Ranking minibinder variants against a Pseudoalteromonas DUF2141 protein

Target, a DUF2141 domain-containing protein from Pseudoalteromonas: MLKQFIKRKAILASVTSALTFAPVTQANKSELTVHVTNIDTSRPGDIVLMIFNETGFPKQHDKAIYTLATPADNTQLRFHLELELPVFAVKVLHDEIGDRKVTKNWTGIIPSEGLGFSNGATLSWRGAPTFKNAAIVGDSQTLSLTIPVIYP

Starting design, a minibinder of 75 residues: DSVVLGTIRDLEPLNYRYQYVHIEFPFRYKGQRIRIEFRHRVPNRDLRGARDGDRVRVRFRDEDGTLYILSVERA

Predicted starting complex, target first:
């Protein structure tokens, strides 16, 4: 009885943290490499990498889970991230227009910004791709993506 | 601005004037471990004596939820 009670206590500490069991199962991370290619270094501005879940993709940039920007000084970039996102999409933007331009000013003239999306997704006559078309399943995998920047 | 030390991971010859440098910078961003590696074309003279494992200074800034990589300089 006492030995079983003591073992039950220790086991319960580890196993009653089976609440942790479910979160630990959720906590598996994927390793993602994004290779951004075809960057036009003759254009000013930044390469912006954005990672989304379904929320706000692809136009609500403030809804991106991760946003990284670097000067467009390199023809290629690699990003290595550990993600806890079971399903995600990647958007790449060559943001040529900086501060002081109200972003809405670029909507008056169709912006000639470079764009790239995961899973081979592209712009169409309907506009930007859907999340479903760009989505990648990332659960507990090592993933490598190549996303060329496409300029209109 | 913040500065972190990055590392040269590879030197890829291109021609007599230039080479590619593969530079890696680890960060923590929004609780995630991120490693940025980029392939940068530099004049050969600017890397005179540089080797794999040499350090570089990476200047960066987190602005309104966006991580900006501002510059990379030899340490």
């Amino acid at each position: 009885m006492l030995k079983q009670f003591i073992k039950r206590k220790a086991i319960l500490a580890s196993v009653t943290s089976a609440l942790t069991f479910a979160p630990v199962t959720q906590a598996n991370k994927s390793e993602l490499t994004v290779h951004v290619t075809n960057i036009d270094t003759s254009r000013p501005g930044d390469i912006v990498l954005m990672i989304f879940n379904e929320t706000g993709f692809p136009k609500q940039h403030d809804k991106a889970i991760y946003t990284l920007a670097t000067p467009a000084d390199n023809t290629q970039l690699r990003f290595h991230l550990e993600l806890e996102l079971p399903v995600f999409a990647v958007k790449v933007l060559h943001d040529e227009i900086g501060d002081r331009k109200v972003t809405k000013n670029w909507t008056g003239i169709i912006p000639s910004e470079g764009l790239g999306f995961s899973n081979g997704a592209t712009l169409s006559w309907r506009g930007a791709p859907t999340f479903k078309n760009a989505a990648i399943v990332g659960d507990s995998q090592t993933l490598s993506l190549t996303i060329p920047v496409i300029y209109p | 601005d913040s500065v972190v030390l990055g590392t040269i991971r590879d030197l890829e010859p291109l021609n007599y004037r230039y080479q590619y440098v593969h530079i890696e910078f680890p960060f923590r961003y929004k609780g995630q471990r991120i490693r940025i590696e980029f392939r940068h074309r530099v004049p050969n003279r600017d890397l005179r004596g540089a080797r794999d494992g040499d350090r570089v200074r990476v200047r960066f800034r987190d602005e309104d939820g966006t991580l900006y990589i501002l510059s990379v300089e030899r340490a």

The site lay mainly along two target strands, Tyr66 to Pro71 and Leu77 to Glu82, and the loop joining them. Binder strand 5 paired with the first through backbone hydrogen bonds, and binder strand 3 with the second. All structures and outcomes here were computed, not measured, with each effect judged from the predicted interface. Every trial was built on and compared with the reference, the best design up to that point.

Trial 1. The binder swaps K30T and E37K ranked worse than the starting design. Lys30 had rested against target Tyr66, and Glu37 had hydrogen-bonded to target His80. The variant could not be placed reliably, but a positive lysine may have been unwelcome near target Arg78.

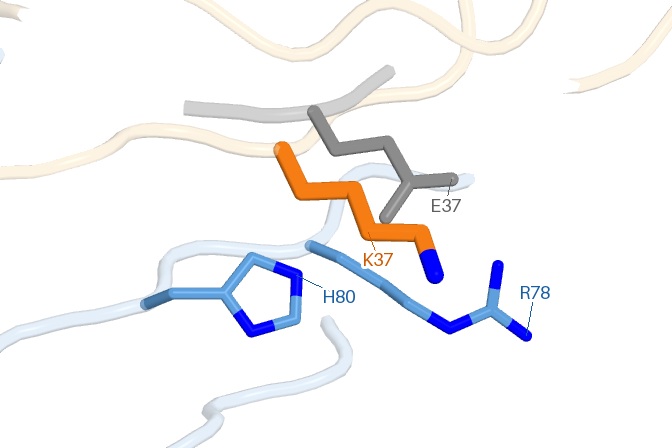
E37K overlaid on the earlier pose near target Arg78 and His80, with the old side chain gray, the new one orange and target residues blue. The close-ups each come from a single predicted structure, whose polar contacts are dashed; the text goes by what most predictions agree on, which may be fewer bonds.

Trial 2. Combining K30N with H40P was predicted to destabilize the complex. Lys30 had hydrogen-bonded to the backbone of target Ile65, and His40 to target Asn74. The new contacts were uncertain, although proline, which lacks a backbone NH, might have distorted binder strand 3.

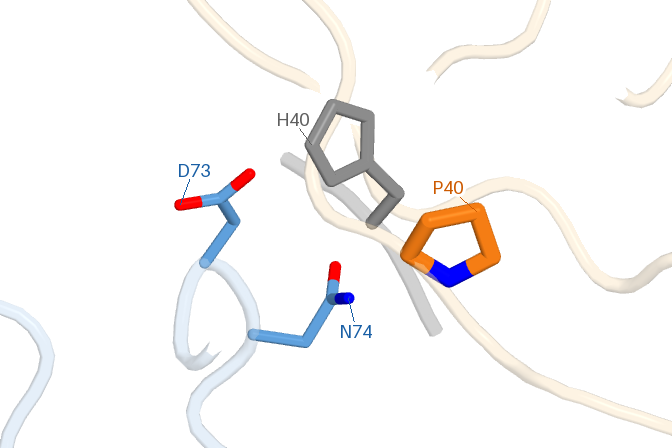
H40P overlaid on the earlier pose, beside target Asp73 and Asn74.

Trial 3. The pair E37G and Y68R underperformed in silico. Binder Tyr68 had lain against target Ala69, while Glu37 had paired with the backbone of target Arg78. No dependable arrangement emerged. A flexible glycine could have loosened the strand pairing, but either swap may have been responsible.

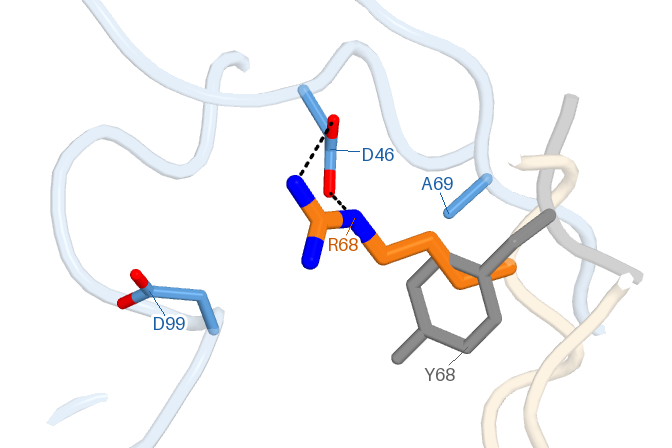
Y68R with target Asp46, Ala69 and Asp99.

Trial 4. With I34H, E37R and Y68F, the binder was predicted to bind more weakly, so the starting design remained the reference. Ile34 had contacted target Leu68 and Leu81, a nonpolar patch that may suit histidine poorly, and Arg37 reversed a charge near target Arg78. The variant's position was too uncertain to check either explanation.

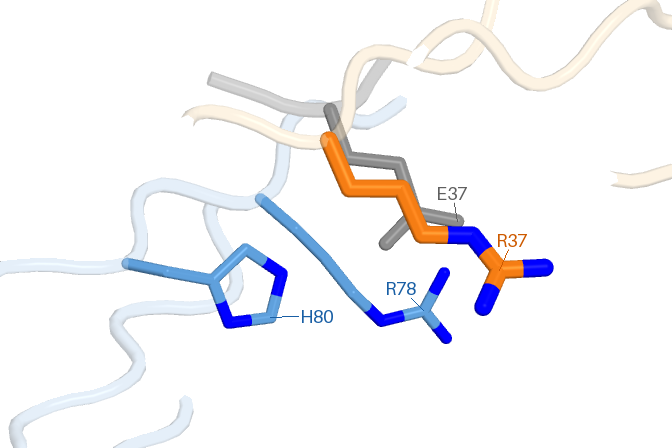
E37R superimposed on the earlier pose, with target Arg78 and His80.

Trial 5. Together, I34Y and F38K ranked far better and gave a new reference. Tyr34 kept the contacts with target Leu68 and Leu81. Lys38 lay against target Asn74 and Leu77 as phenylalanine had, while adding a hydrogen bond to target Thr70 and a salt bridge to target Asp73. Lysine plausibly suited this spot because its hydrocarbon stem can pack while its charged tip reaches polar partners.

The binder also shifted. Its Phe27 reached target Leu68, its Ile36 traded target Leu68 for Thr70, and its Gln32 moved a hydrogen bond from target Tyr66 to the backbone of target Glu82. Neither swap was tested alone, so the gain belonged to the pair.

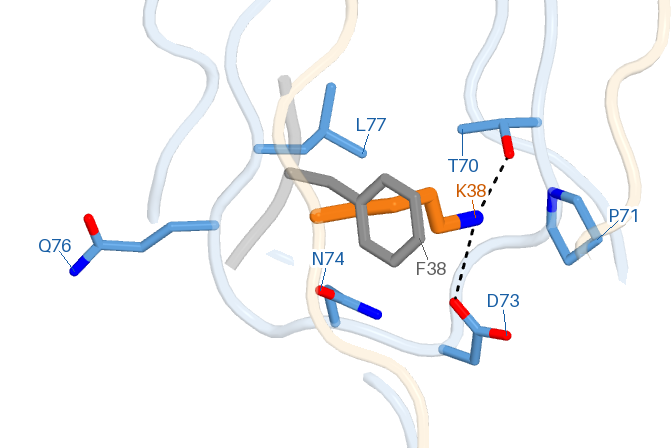
F38K among target Thr70, Pro71, Asp73, Asn74 and Leu77.

Trial 6. The swaps F27R, E37R and L67F were expected to reduce affinity greatly. In the reference, Phe27 touched target Leu68, Glu37 formed a salt bridge with target Arg78, and binder Leu67 paired with the backbone of target Ala69. No trustworthy pose resulted, but charge against a leucine and repulsion between arginines were both plausible costs.

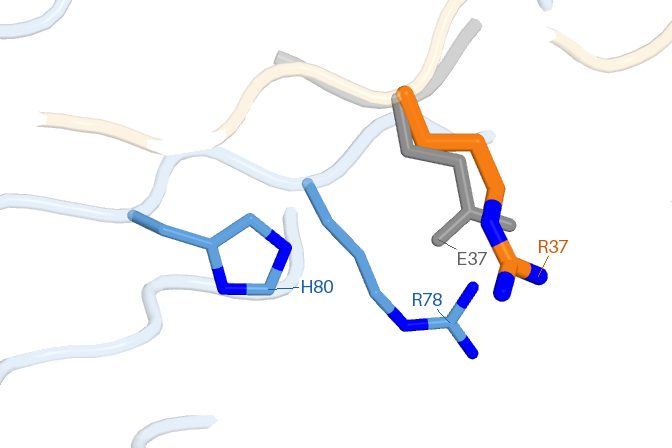
E37R laid onto the earlier pose, near target Arg78 and His80.

Trial 7. A variant carrying E24Q, Y34E and L67Q ranked far worse. Glu24 had only grazed target His80, and binder Leu67 had bonded through its backbone, whereas Tyr34 had covered target Leu68 and Leu81. Burying a carboxylate there would probably be costly, though the new geometry was unresolved.

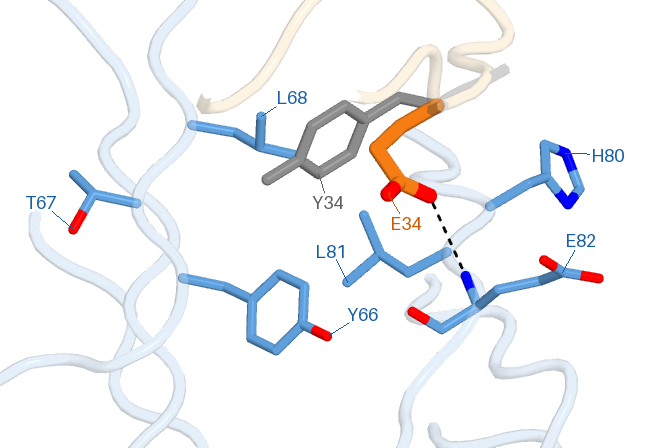
Y34E with target Tyr66, Leu68, Leu81 and their neighbors.

Trial 8. R9L, Y16D and D52V were predicted to stabilize the complex, and all were carried forward. None of these positions touched the target consistently, before or after. Elsewhere, binder Glu37 gained packing against target Arg78 and His80 and a hydrogen bond to that histidine. The contacts did not reveal how the swaps produced the improvement.

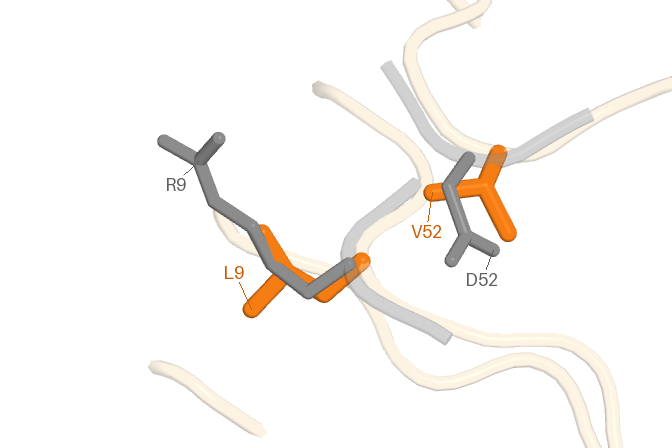
D52V and R9L, with no target residue near enough to draw.

Trial 9. The combination of Y29F, Y34L and I36V underperformed heavily in silico. Binder position 29 merely brushed target Thr67 with either side chain. Leu34 retained target Leu81 but lost Leu68, and Val36 retained target Phe79 but lost Thr70. Binder Lys38 also lost a hydrogen bond to the backbone of target Pro71. Shrinking two nearby side chains may have left the interface underfilled.

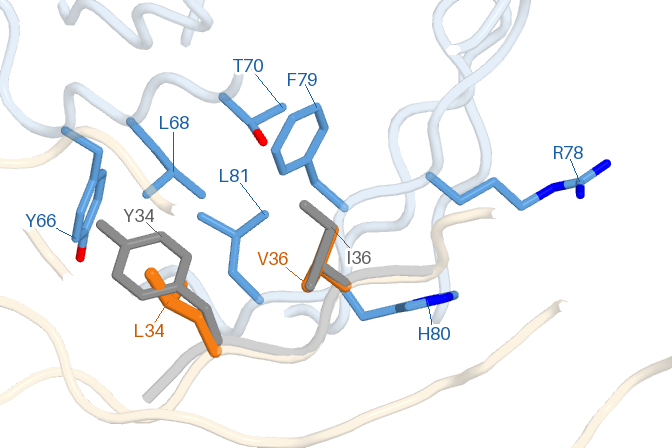
Y34L and I36V with target Leu68, Thr70, Phe79 and Leu81.

Trial 10. I36V, K38Q and R39I were predicted to destabilize the complex severely. Val36 gave up target Thr70 and Phe79 and only skimmed target Leu68. Gln38 still hydrogen-bonded to target Thr70 but, being neutral, could not keep the salt bridge to target Asp73. The binder moved, and Ile39 met target Leu2 and Phe5, which apparently did not make up for the losses.

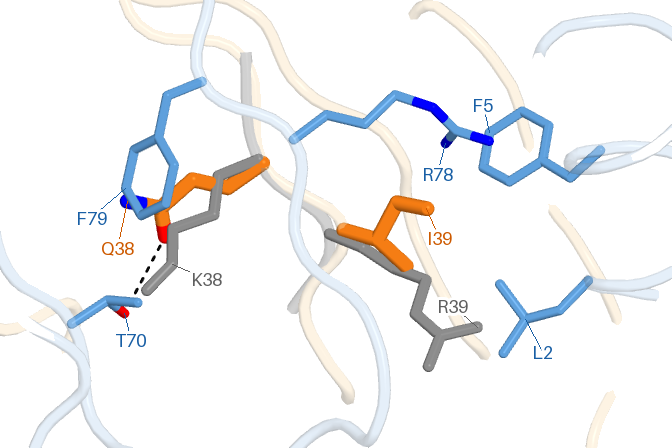
K38Q and R39I, with the old binder overlaid on the new pose, near target Leu2, Phe5, Thr70, Arg78 and Phe79.

Trial 11. The binder with K38A and R39N was predicted to bind much more weakly. Ala38 lost lysine's bonds to target Thr70, Pro71 and Asp73 and scarcely reached target Leu77. The pose changed, and binder Ile36 left target Thr70. Since Asn39 preserved the backbone hydrogen bond to target Asn74, the shortened side chain at 38 seemed the likelier cause.

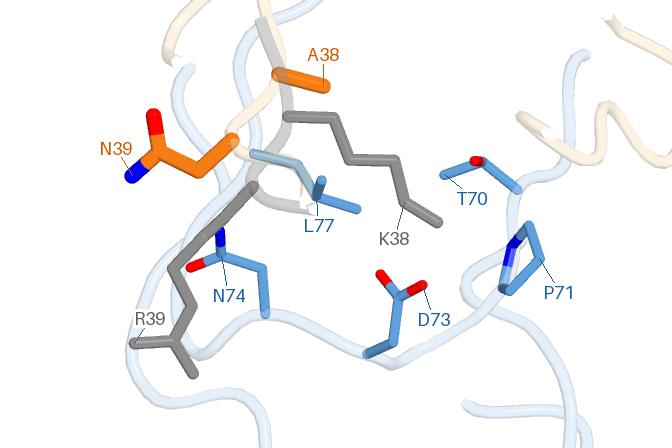
K38A and R39N beside target Thr70, Pro71, Asp73, Asn74 and Leu77.

Trial 12. P13D with K38F ranked far worse. Pro13 had made no persistent target contact, while restoring phenylalanine at 38 removed the amino group that had bonded to target Thr70, Pro71 and Asp73. The variant had no reliable placement, but the result fit the idea that bulk could not replace those polar bonds.

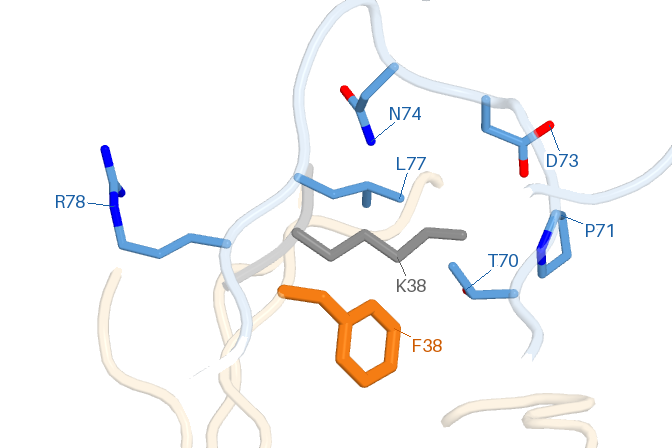
K38F near target Thr70, Pro71, Asp73, Asn74 and Leu77.

Trial 13. Y34L and Y68W were expected to reduce affinity. Leu34 still touched target Leu68 and Leu81, and binder Trp68 sat against target Pro71 as tyrosine had. Binder Tyr29 gained contacts with target Tyr66 and Thr67, but binder Gly65 lost its backbone pairing with target Ala69. The setback was milder than in trial 9, suggesting that leucine at 34 was not the whole explanation there.

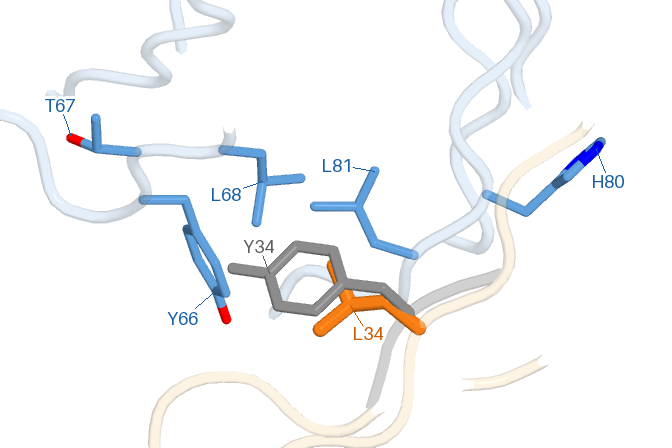
Y34L with target Tyr66, Thr67, Leu68, His80 and Leu81.

Trial 14. The swaps Y34N and K38H underperformed in silico by a wide margin. Asn34 kept target Leu81 but lost Leu68. His38 hydrogen-bonded to target Asp73 and Asn74, yet lacked lysine's salt bridge and its contacts with target Thr70, Pro71 and Leu77. Shorter and mostly neutral, histidine probably offered too little reach and charge.

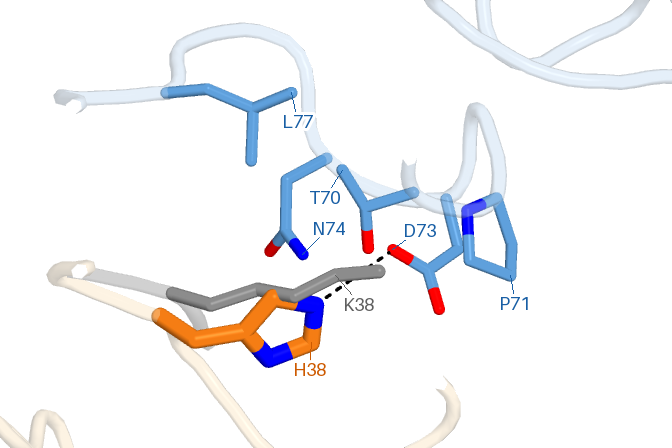
K38H beside target Thr70, Pro71, Asp73, Asn74 and Leu77.

Trial 15. With R39K and D62I, the binder was predicted to bind more tightly and became the reference. Lys39 made the same backbone hydrogen bond to target Asn74 as arginine had, and binder position 62 had no lasting target contact in either form. Binder Tyr29 newly settled against target Leu68, but contacts at the swapped positions did not explain the gain.

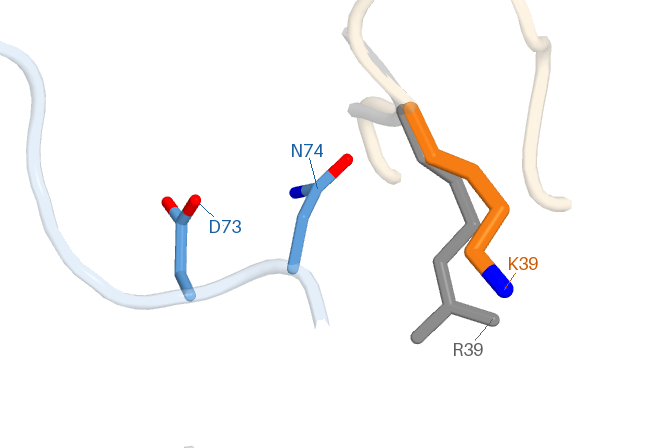
R39K with target Asp73 and Asn74.

Trial 16. Y34R together with L67I was expected to reduce affinity sharply. Tyr34 had lain on target Leu68 and Leu81, and the backbone of binder Leu67 had bonded to target Ala69 and Thr70. The new interface was uncertain. Arginine may have brought charge into the nonpolar patch, though an effect of isoleucine's different branching could not be excluded.

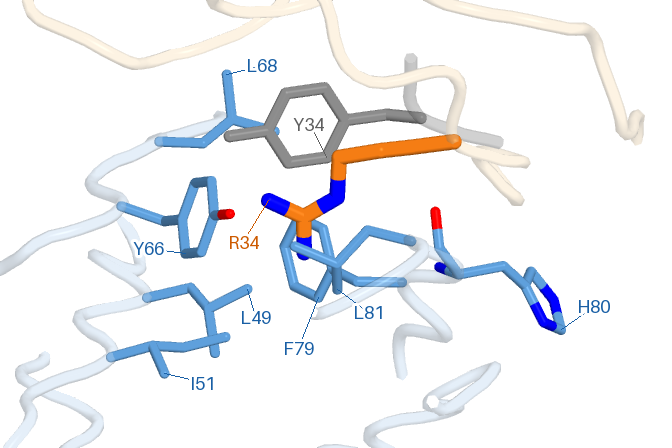
Y34R overlaid on the earlier pose, among target Leu49, Ile51, Tyr66, Leu68, Phe79 and Leu81.

The best design overall came from trial 15 and carried R9L, Y16D, I34Y, F38K, R39K, D52V and D62I. It ranked far better than the start, and its interface was predicted with confidence.

Final sequence: DSVVLGTILDLEPLNDRYQYVHIEFPFRYKGQRYRIEKKHRVPNRDLRGARVGDRVRVRFRIEDGTLYILSVERA

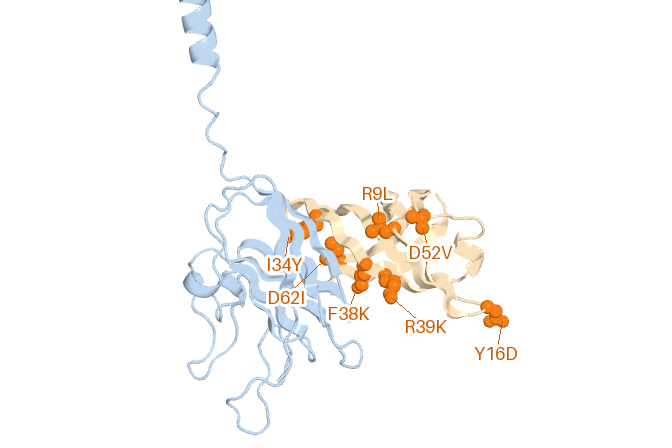
The final complex, with the target pale blue, the binder pale orange and side chains that differ from the start as orange spheres.

Against this target, the predictions favored a binder that paired with both strands: Arg35 and Glu37 with the backbone of target His80 and Arg78, and binder Gly65 and Leu67 with that of target Ala69. On this frame they favored ample nonpolar packing, with binder Phe27, Tyr29 and Tyr34 around target Leu68, Tyr34 also on target Leu81, and Ile36 on target Thr70 and Phe79. They also favored complementary charges, namely a long, positive Lys38 reaching target Asp73 and its neighbors, and an acidic Glu37 beside target Arg78 and His80.

The designs that ranked lower suggest avoiding charged or smaller residues at binder position 34, valine at 36, loss of the acid at 37 and replacement of the lysine at 38. Swaps away from the interface accompanied some gains without a clear mechanism. Because every trial combined swaps, each preference at a single position remains an inference.